A tyrosine projects from a helix at this site on the target, the Transcription regulator PadR N-terminal domain-containing protein from Alphaproteobacteria. The binder is a 64-residue minibinder. All structures and outcomes here are predicted, not measured.

Target sequence: MHRHHNWKAHREHRGRGPFGGGFGGGEHWGGRGRHGGGPRIGRLLEHGDLRFVILALLKDKPSHGYELIRALEERTGGSYRPSPGVIYPTLSLLEDEGFARQTGAEGGRKAYEITETGLEALERNKPAVDAVFARLNEAAESSPRSSPRVARAMQNLGMALKLKLSGERPSEAQVDAIVAAIDEAVAKIEKA

Starting binder: SDRKEEIRARFEAMLEEARRRGVDPDVIDDMESFFEDALDNAEDDGELDDAFFDAYDMFLSAAQ

Structure prediction before any mutation:
């Protein structure tokens, strides 16, 4: 019995946020973790492409989902950092297909390894896999020299605002506190 | 650290809310697995914040 429930729920409604394309996927503030990223690399990592990338990384070594995110960020020079909301459903799909399996689940942490069937899938699809990695390498070489850490901090600010403002209407005091915090950050940035 | 304990407390509150909203238990498990790995590997306060907001993005995606 295959349970893709979280996969469908995660993907069907991940469109754009109120900021045109949202903060969770490769938008204009820097790399994103959605199927959209920077201009070319974001469109590169749709379902099929990401499957092959993950399998290739697992072929190199068994990995936790977090380690796969870090490996992709490092490999692309920071231009692409997939969200866990993209990685984990893809790992679940690979498990259902028999291409990956969990290992070492102690402590509530899931590690994954490629199976023999997964290795065969990589071999059968070698041209597509090579093409995906060629695009990832190209993105890493043309990555802007801006700080990925600054881009990430901006994403977190956006998410914090979304969290605070998406519920009940904020009070005037809450609005004042938010504005003051942002003004303080601006002042500190100008002195940096 | 105090920051790490604060972020963990915020995450636990997020999980409680996700459970109240009926988020798929498989998604809850994924959020926990990711968060614990990210928290264990965090080298500064920025990476602690990253862990929290990445988990929050998982929650938002699942809470539709």
């Amino acid at each position: 019995m295959h349970r893709h429930h979280n996969w469908k729920a995660h993907r069907e409604h991940r469109g754009r946020g109120p900021f045109g394309g949202g903060f969770g996927g490769g938008e204009h503030w820097g790399g994103r973790g959605r199927h959209g990223g920077g201009p070319r690399i974001g469109r590169l990592l749709e379902h099929g492409d990401l499957r092959f990338v993950i399998l290739a990384l697992l072929k190199d070594k068994p990995s936790h989902g977090y380690e796969l995110i870090r490996a992709l960020e490092e490999r692309t020079g920071g231009s692409y950092r997939p969200s866990p909301g993209v990685i984990y459903p893809t790992l679940s799909l690979l498990e259902d297909e028999g291409f990956a399996r969990q290992t070492g689940a102690e402590g509530g942490r899931k590690a994954y390894e490629i199976t023999e069937t997964g290795l065969e899938a990589l071999e059968r699809n070698k041209p597509a896999v090579d093409a995906v990695f060629a695009r990832l390498n190209e993105a890493a070489e043309s990555s802007p020299r801006s700080s990925p850490r600054v881009a990430r901090a901006m994403q977190n600010l956006g998410m914090a605002l979304k969290l605070k403002l998406s519920g009940e209407r904020p009070s005037e005091a809450q609005v004042d506190a938010i504005v003051a915090a942002i003004d303080e950050a601006v002042a500190k940035i100008e002195k940096a | 650290s105090d920051r790490k304990e604060e972020i963990r407390a915020r995450f636990e509150a997020m999980l409680e809310e996700a459970r109240r909203r009926g988020v798929d238990p498989d998604v809850i498990d994924d959020m926990e697995s990711f968060f614990e790995d990210a928290l264990d590997n965090a080298e500064d306060d920025g990476e602690l914040d990253d862990a929290f907001f990445d988990a929050y993005d998982m929650f938002l995606s699942a809470a539709q």

That tyrosine is Tyr66. Three-letter names denote target residues unless marked otherwise; spelled-out residues and all substitutions are the binder's.

## Variant 1

Aspartate 24 to serine, aspartate 37 to glutamine, alanine 38 to phenylalanine and asparagine 41 to tyrosine come together. The first has no steady contact; the others touch Tyr66, and aspartate 37 also meets His64 and pairs with Arg109. The calculation disfavors the variant. Glutamine hydrogen-bonds to His64 but loses the salt bridge, and two new rings may crowd Tyr66.

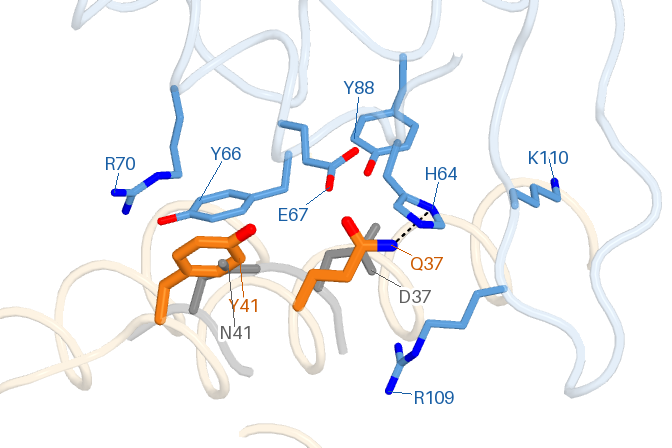
Glutamine 37 and tyrosine 41 near His64, Tyr66 and Arg109, with old side chains gray, new ones orange and target residues blue. Throughout, dashed lines are the polar contacts of just the one model drawn; the description keeps to bonds found in a majority of the models.

## Variant 2

Asparagine 41 to aspartate alters a Tyr66 contact, and glutamine 64 to serine changes a free terminus. Predicted binding is essentially unchanged, so the starting design stays. The similarly shaped aspartate still touches Tyr66.

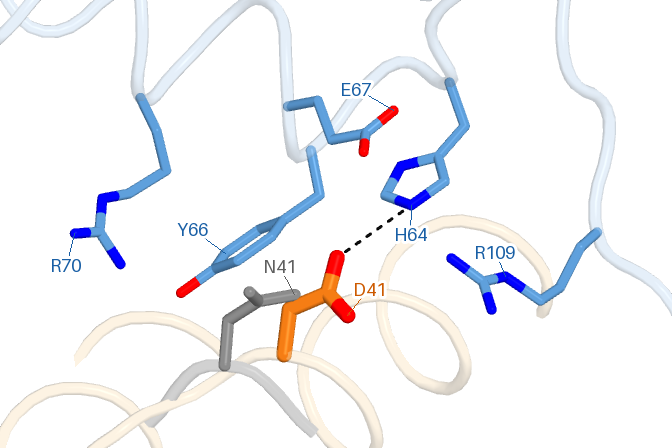
Asparagine 41 to aspartate beside Tyr66 and Arg70.

## Variant 3

Phenylalanine 53 to glutamate and tyrosine 56 to aspartate replace helix 3 rings lying against Met159 and its neighbors. The modelled interaction gets weaker. The binder shifts, with glutamate meeting Arg16 and aspartate meeting Gly17, Phe19 and Gly20. Two acids probably suit the original nonpolar patch poorly.

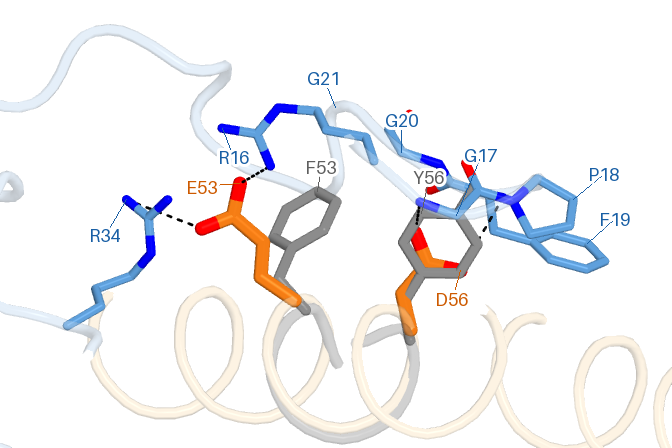
Glutamate 53 and aspartate 56 near Arg16 and Phe19, with the old binder laid onto the new pose.

## Variant 4

This variant combines aspartate 26 to lysine, serine 33 to aspartate, aspartate 54 to glutamate and serine 61 to glutamine. Serine 33 hydrogen-bonds to the Lys110 backbone, and aspartate 54 pairs with Arg81 and Arg152; the others lack steady contacts. The set is predicted to strengthen binding and becomes the running best. In a shifted pose, aspartate 33 pairs with Lys110, lysine 26 hydrogen-bonds to Ser92, and glutamate 54 keeps Arg81. The new polar contacts may outweigh repulsion between lysine 26 and Lys110.

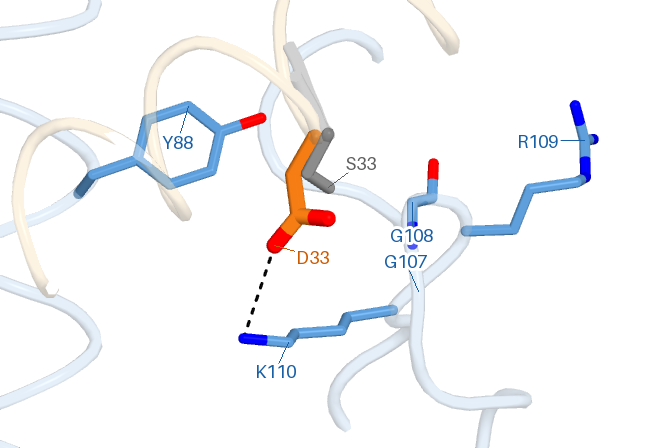
Serine 33 to aspartate near Tyr88 and Lys110.

## Variant 5

Phenylalanine 34 to asparagine accompanies alanine 38 to phenylalanine. Both old helix 2 residues touch Tyr66, and the ring also contacts Ile69, Pro84 and Tyr88. The calculation strongly disfavors the pair. No reliable binding arrangement emerges. Because variant 1 stays docked with phenylalanine 38, losing the ring at 34 is the likelier cause.

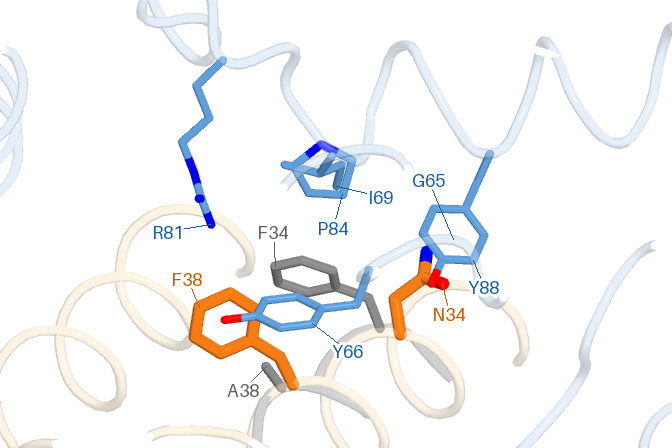
Asparagine 34 and phenylalanine 38 near Tyr66, Pro84 and Tyr88, laid onto the earlier design's pose.

## Variant 6

Arginine 10 to valine changes a helix 1 residue grazing Leu163, while lysine 26 to glutamate replaces the partner of Ser92. Modelled binding becomes much weaker. Neither new residue holds a contact, the pose shifts, and helix 3 loses packing against Asn156, Met159 and Ala160. The lost hydrogen bond or disturbed helix packing could be responsible.

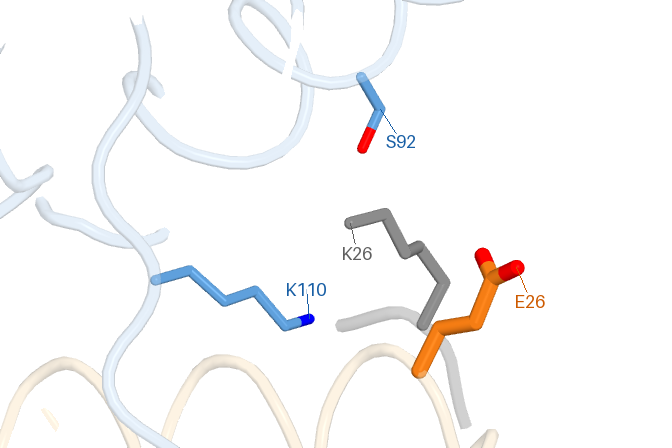
Lysine 26 to glutamate near Ser92 and Lys110.

## Variant 7

Phenylalanine 34 to asparagine is joined by tyrosine 56 to phenylalanine and glutamine 61 to methionine. The old rings touch the Tyr66–Tyr88 pocket and Met159 with Leu163, respectively; the glutamine is free. A large weakening of binding is predicted. The binder docks differently: asparagine meets His64 and Tyr66, position 56 disengages, and methionine takes over Ile69 and Pro84. This suggests that phenylalanine 34 anchors the pose.

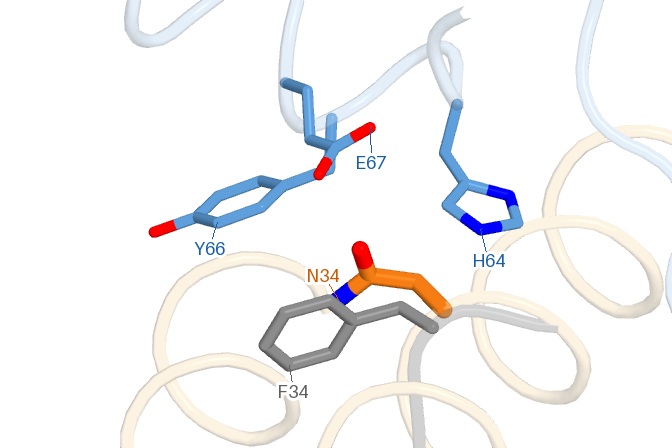
Phenylalanine 34 to asparagine near His64 and Tyr66, with the old binder laid onto the new pose.

## Variant 8

Helix 2 receives lysine 26 to arginine, aspartate 33 to leucine, glutamate 36 to glutamine and aspartate 37 to isoleucine. The old residues contact, in order, Ser92, Lys110, nothing steadily, and His64 with Tyr66. The calculation disfavors this combination. The pose shifts and both nonpolar side chains reach Arg109, but arginine only brushes Ser92 and the Lys110 salt bridge disappears. The added packing apparently cannot replace those polar contacts.

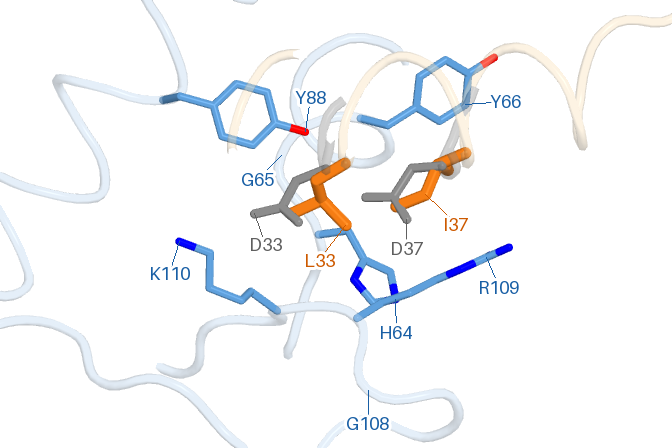
Leucine 33 and isoleucine 37 near His64, Arg109 and Lys110.

## Variant 9

Aspartate 50 to phenylalanine replaces a partner of Arg152 and Asn156, and tyrosine 56 to lysine replaces a ring on Met159 and Leu163. The modelled interaction gets stronger, making this the running best. Phenylalanine spreads across Arg81, Arg152, Gln155, Asn156 and Met159, while lysine retains Leu163. Long polar side chains offer carbon stems for packing, which may repay the lost salt bridge, although neither substitution is tested alone.

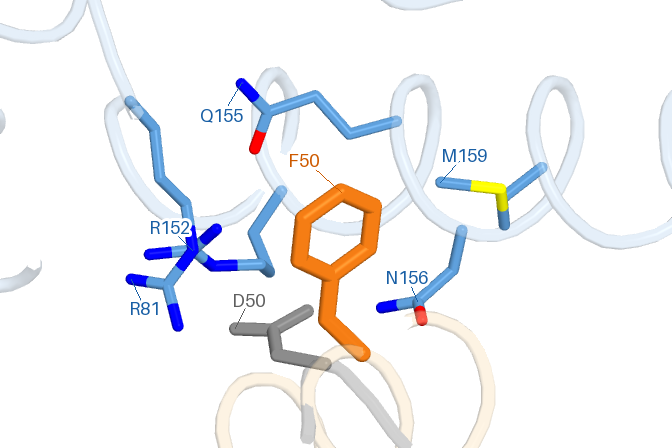
Aspartate 50 to phenylalanine among Arg81, Arg152, Gln155 and Met159.

## Variant 10

Phenylalanine 34 to histidine and phenylalanine 50 to valine alter the rings against Tyr66 and Arg152, while aspartate 40 to histidine replaces a partner of Arg109. Together they are predicted to weaken binding. Histidine 34 hydrogen-bonds to Tyr88 but misses Ile69, histidine 40 forms no salt bridge, and valine no longer reaches Gln155 or Met159. Each loss may contribute.

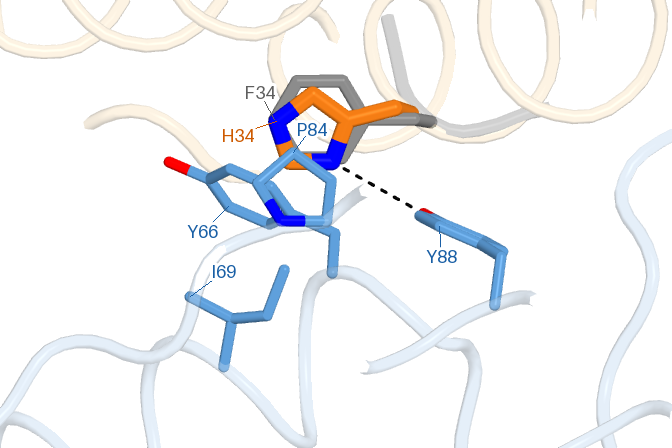
Phenylalanine 34 to histidine among Tyr66, Ile69, Pro84 and Tyr88.

## Variant 11

Phenylalanine 50 to tyrosine adds a hydroxyl to the ring spanning Arg81 and Met159; alanine 51 to glutamine enlarges a residue skimming Tyr66. The pair is strongly disfavored by the calculation. Tyrosine loses Met159, glutamine touches Tyr66 and hydrogen-bonds to Arg81, and the binder's links to Arg70 vanish. Crowding is plausible, but the contacts do not explain so large a drop.

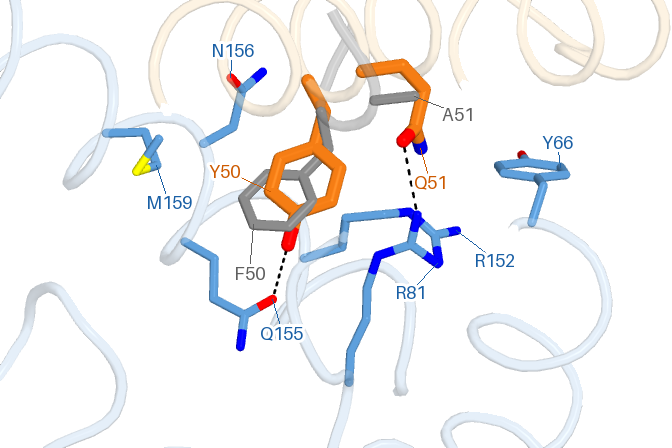
Tyrosine 50 and glutamine 51 near Tyr66, Arg81 and Arg152.

## Variant 12

Alanine 38 to glutamine comes with glutamate 47 to leucine. Both old residues touch Tyr66, the glutamate by a hydrogen bond while also pairing with Arg70. The modelled interaction gets far weaker. Glutamine barely reaches Tyr66, leucine rests on Arg152, and the links to Arg70 are lost. The close fit at 38, the charge at 47, or both may matter.

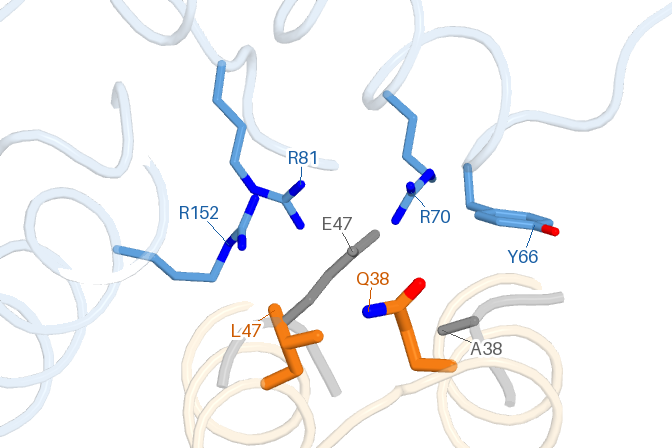
Glutamine 38 and leucine 47 near Tyr66, Arg70 and Arg152.

## Variant 13

The substitutions are phenylalanine 34 to tryptophan in the Tyr66 pocket, glycine 46 to serine at a backbone hydrogen bond with Asn156, and methionine 58 to tyrosine against Pro84. The calculation is about indifferent, and the running best stands. Tryptophan keeps all four packing partners, serine adds a bond to Asn156, and tyrosine reaches Gly85. The pocket seems to accept a larger ring.

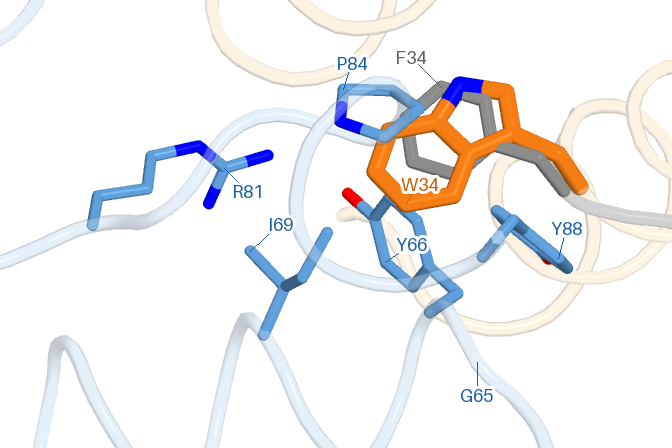
Phenylalanine 34 to tryptophan among Tyr66, Ile69, Pro84 and Tyr88.

## Variant 14

Glutamate 36 to tyrosine and aspartate 37 to asparagine change two Arg109 contacts; phenylalanine 50 to leucine and phenylalanine 53 to asparagine change two rings on Asn156 and Met159. Predicted binding holds roughly level, leaving the running best in place. Leucine keeps most partners, asparagine 53 retains Met159 and Leu163, and both helix 2 residues still touch Arg109. This retained packing may explain the tolerance.

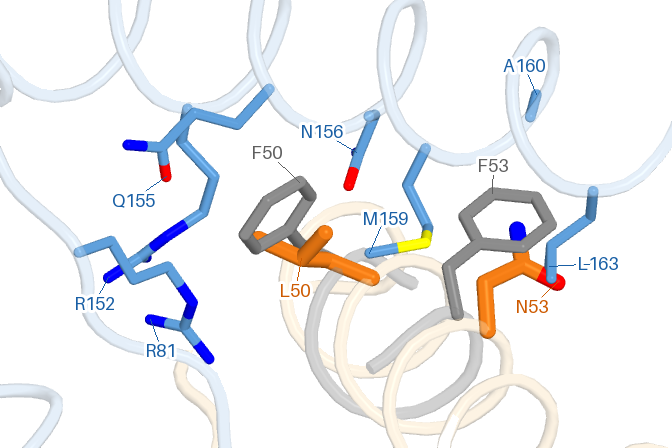
Leucine 50 and asparagine 53 near Arg152, Met159 and Leu163.

## Variant 15

Aspartate 37 to methionine replaces a residue touching Tyr66 and bonding with His64 and Arg109. Aspartate 44 to asparagine and leucine 48 to alanine affect positions without steady contacts. The variant is predicted to strengthen binding and is carried forward. Methionine keeps all three neighbors and adds Glu67, while aspartate 33 hydrogen-bonds to His64 and aspartate 30 pairs with Lys110. Flexible packing may help, though the other substitutions could act indirectly. Links to Arg70 are lost here too, so they appear dispensable.

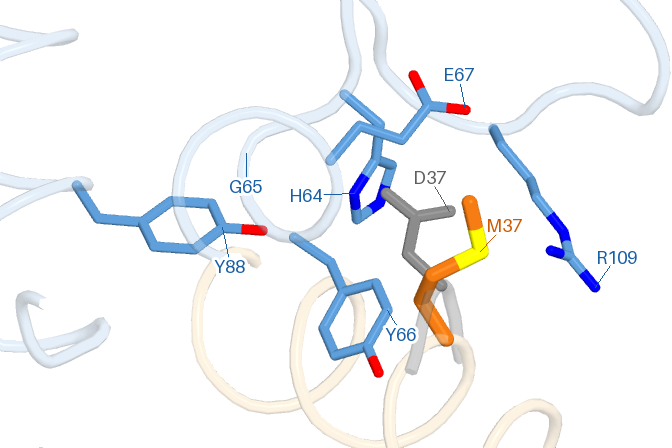
Aspartate 37 to methionine among His64, Tyr66, Glu67 and Arg109.

## Design preferences

The overall best is variant 15, which inherits the substitutions of variants 4 and 9. Its interface is confidently modelled, and its predicted binding is far stronger than the starting design's.

Final binder: SDRKEEIRARFEAMLEEARRRGVDPKVIDDMEDFFEMALDNAENDGEADFAFFEAKDMFLQAAQ

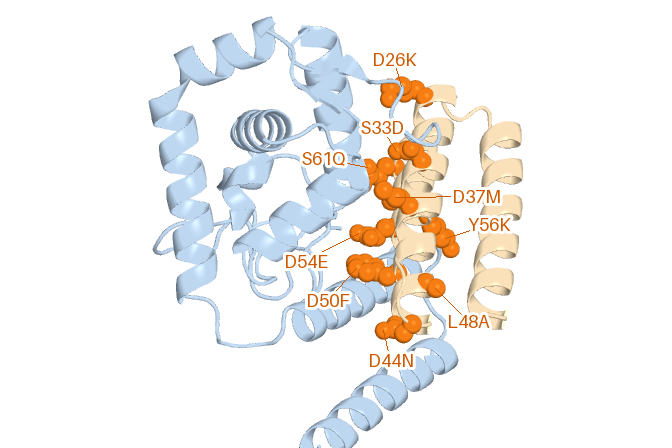
The final complex, with the target pale blue, the binder pale orange and side chains differing from the start as orange spheres.

Because substitutions come in groups, single-position preferences remain inferences. The predictions favor a large aromatic residue at binder position 34, against Tyr66, Ile69, Pro84 and Tyr88, with methionine at 37 and a small residue at 38. They favor phenylalanine or leucine at 50, across Arg81 and Arg152, and side chains at 53 and 56 that pack against the Met159–Leu163 patch. Around these, the favored design uses lysine 26 for Ser92 and acids at 30, 33, 40, 47 and 54 for the target's lysine and arginines.

The calculations argue against asparagine or histidine at 34, paired acids at 53 and 56, tyrosine 50 with glutamine 51, and glutamine 38 with leucine 47.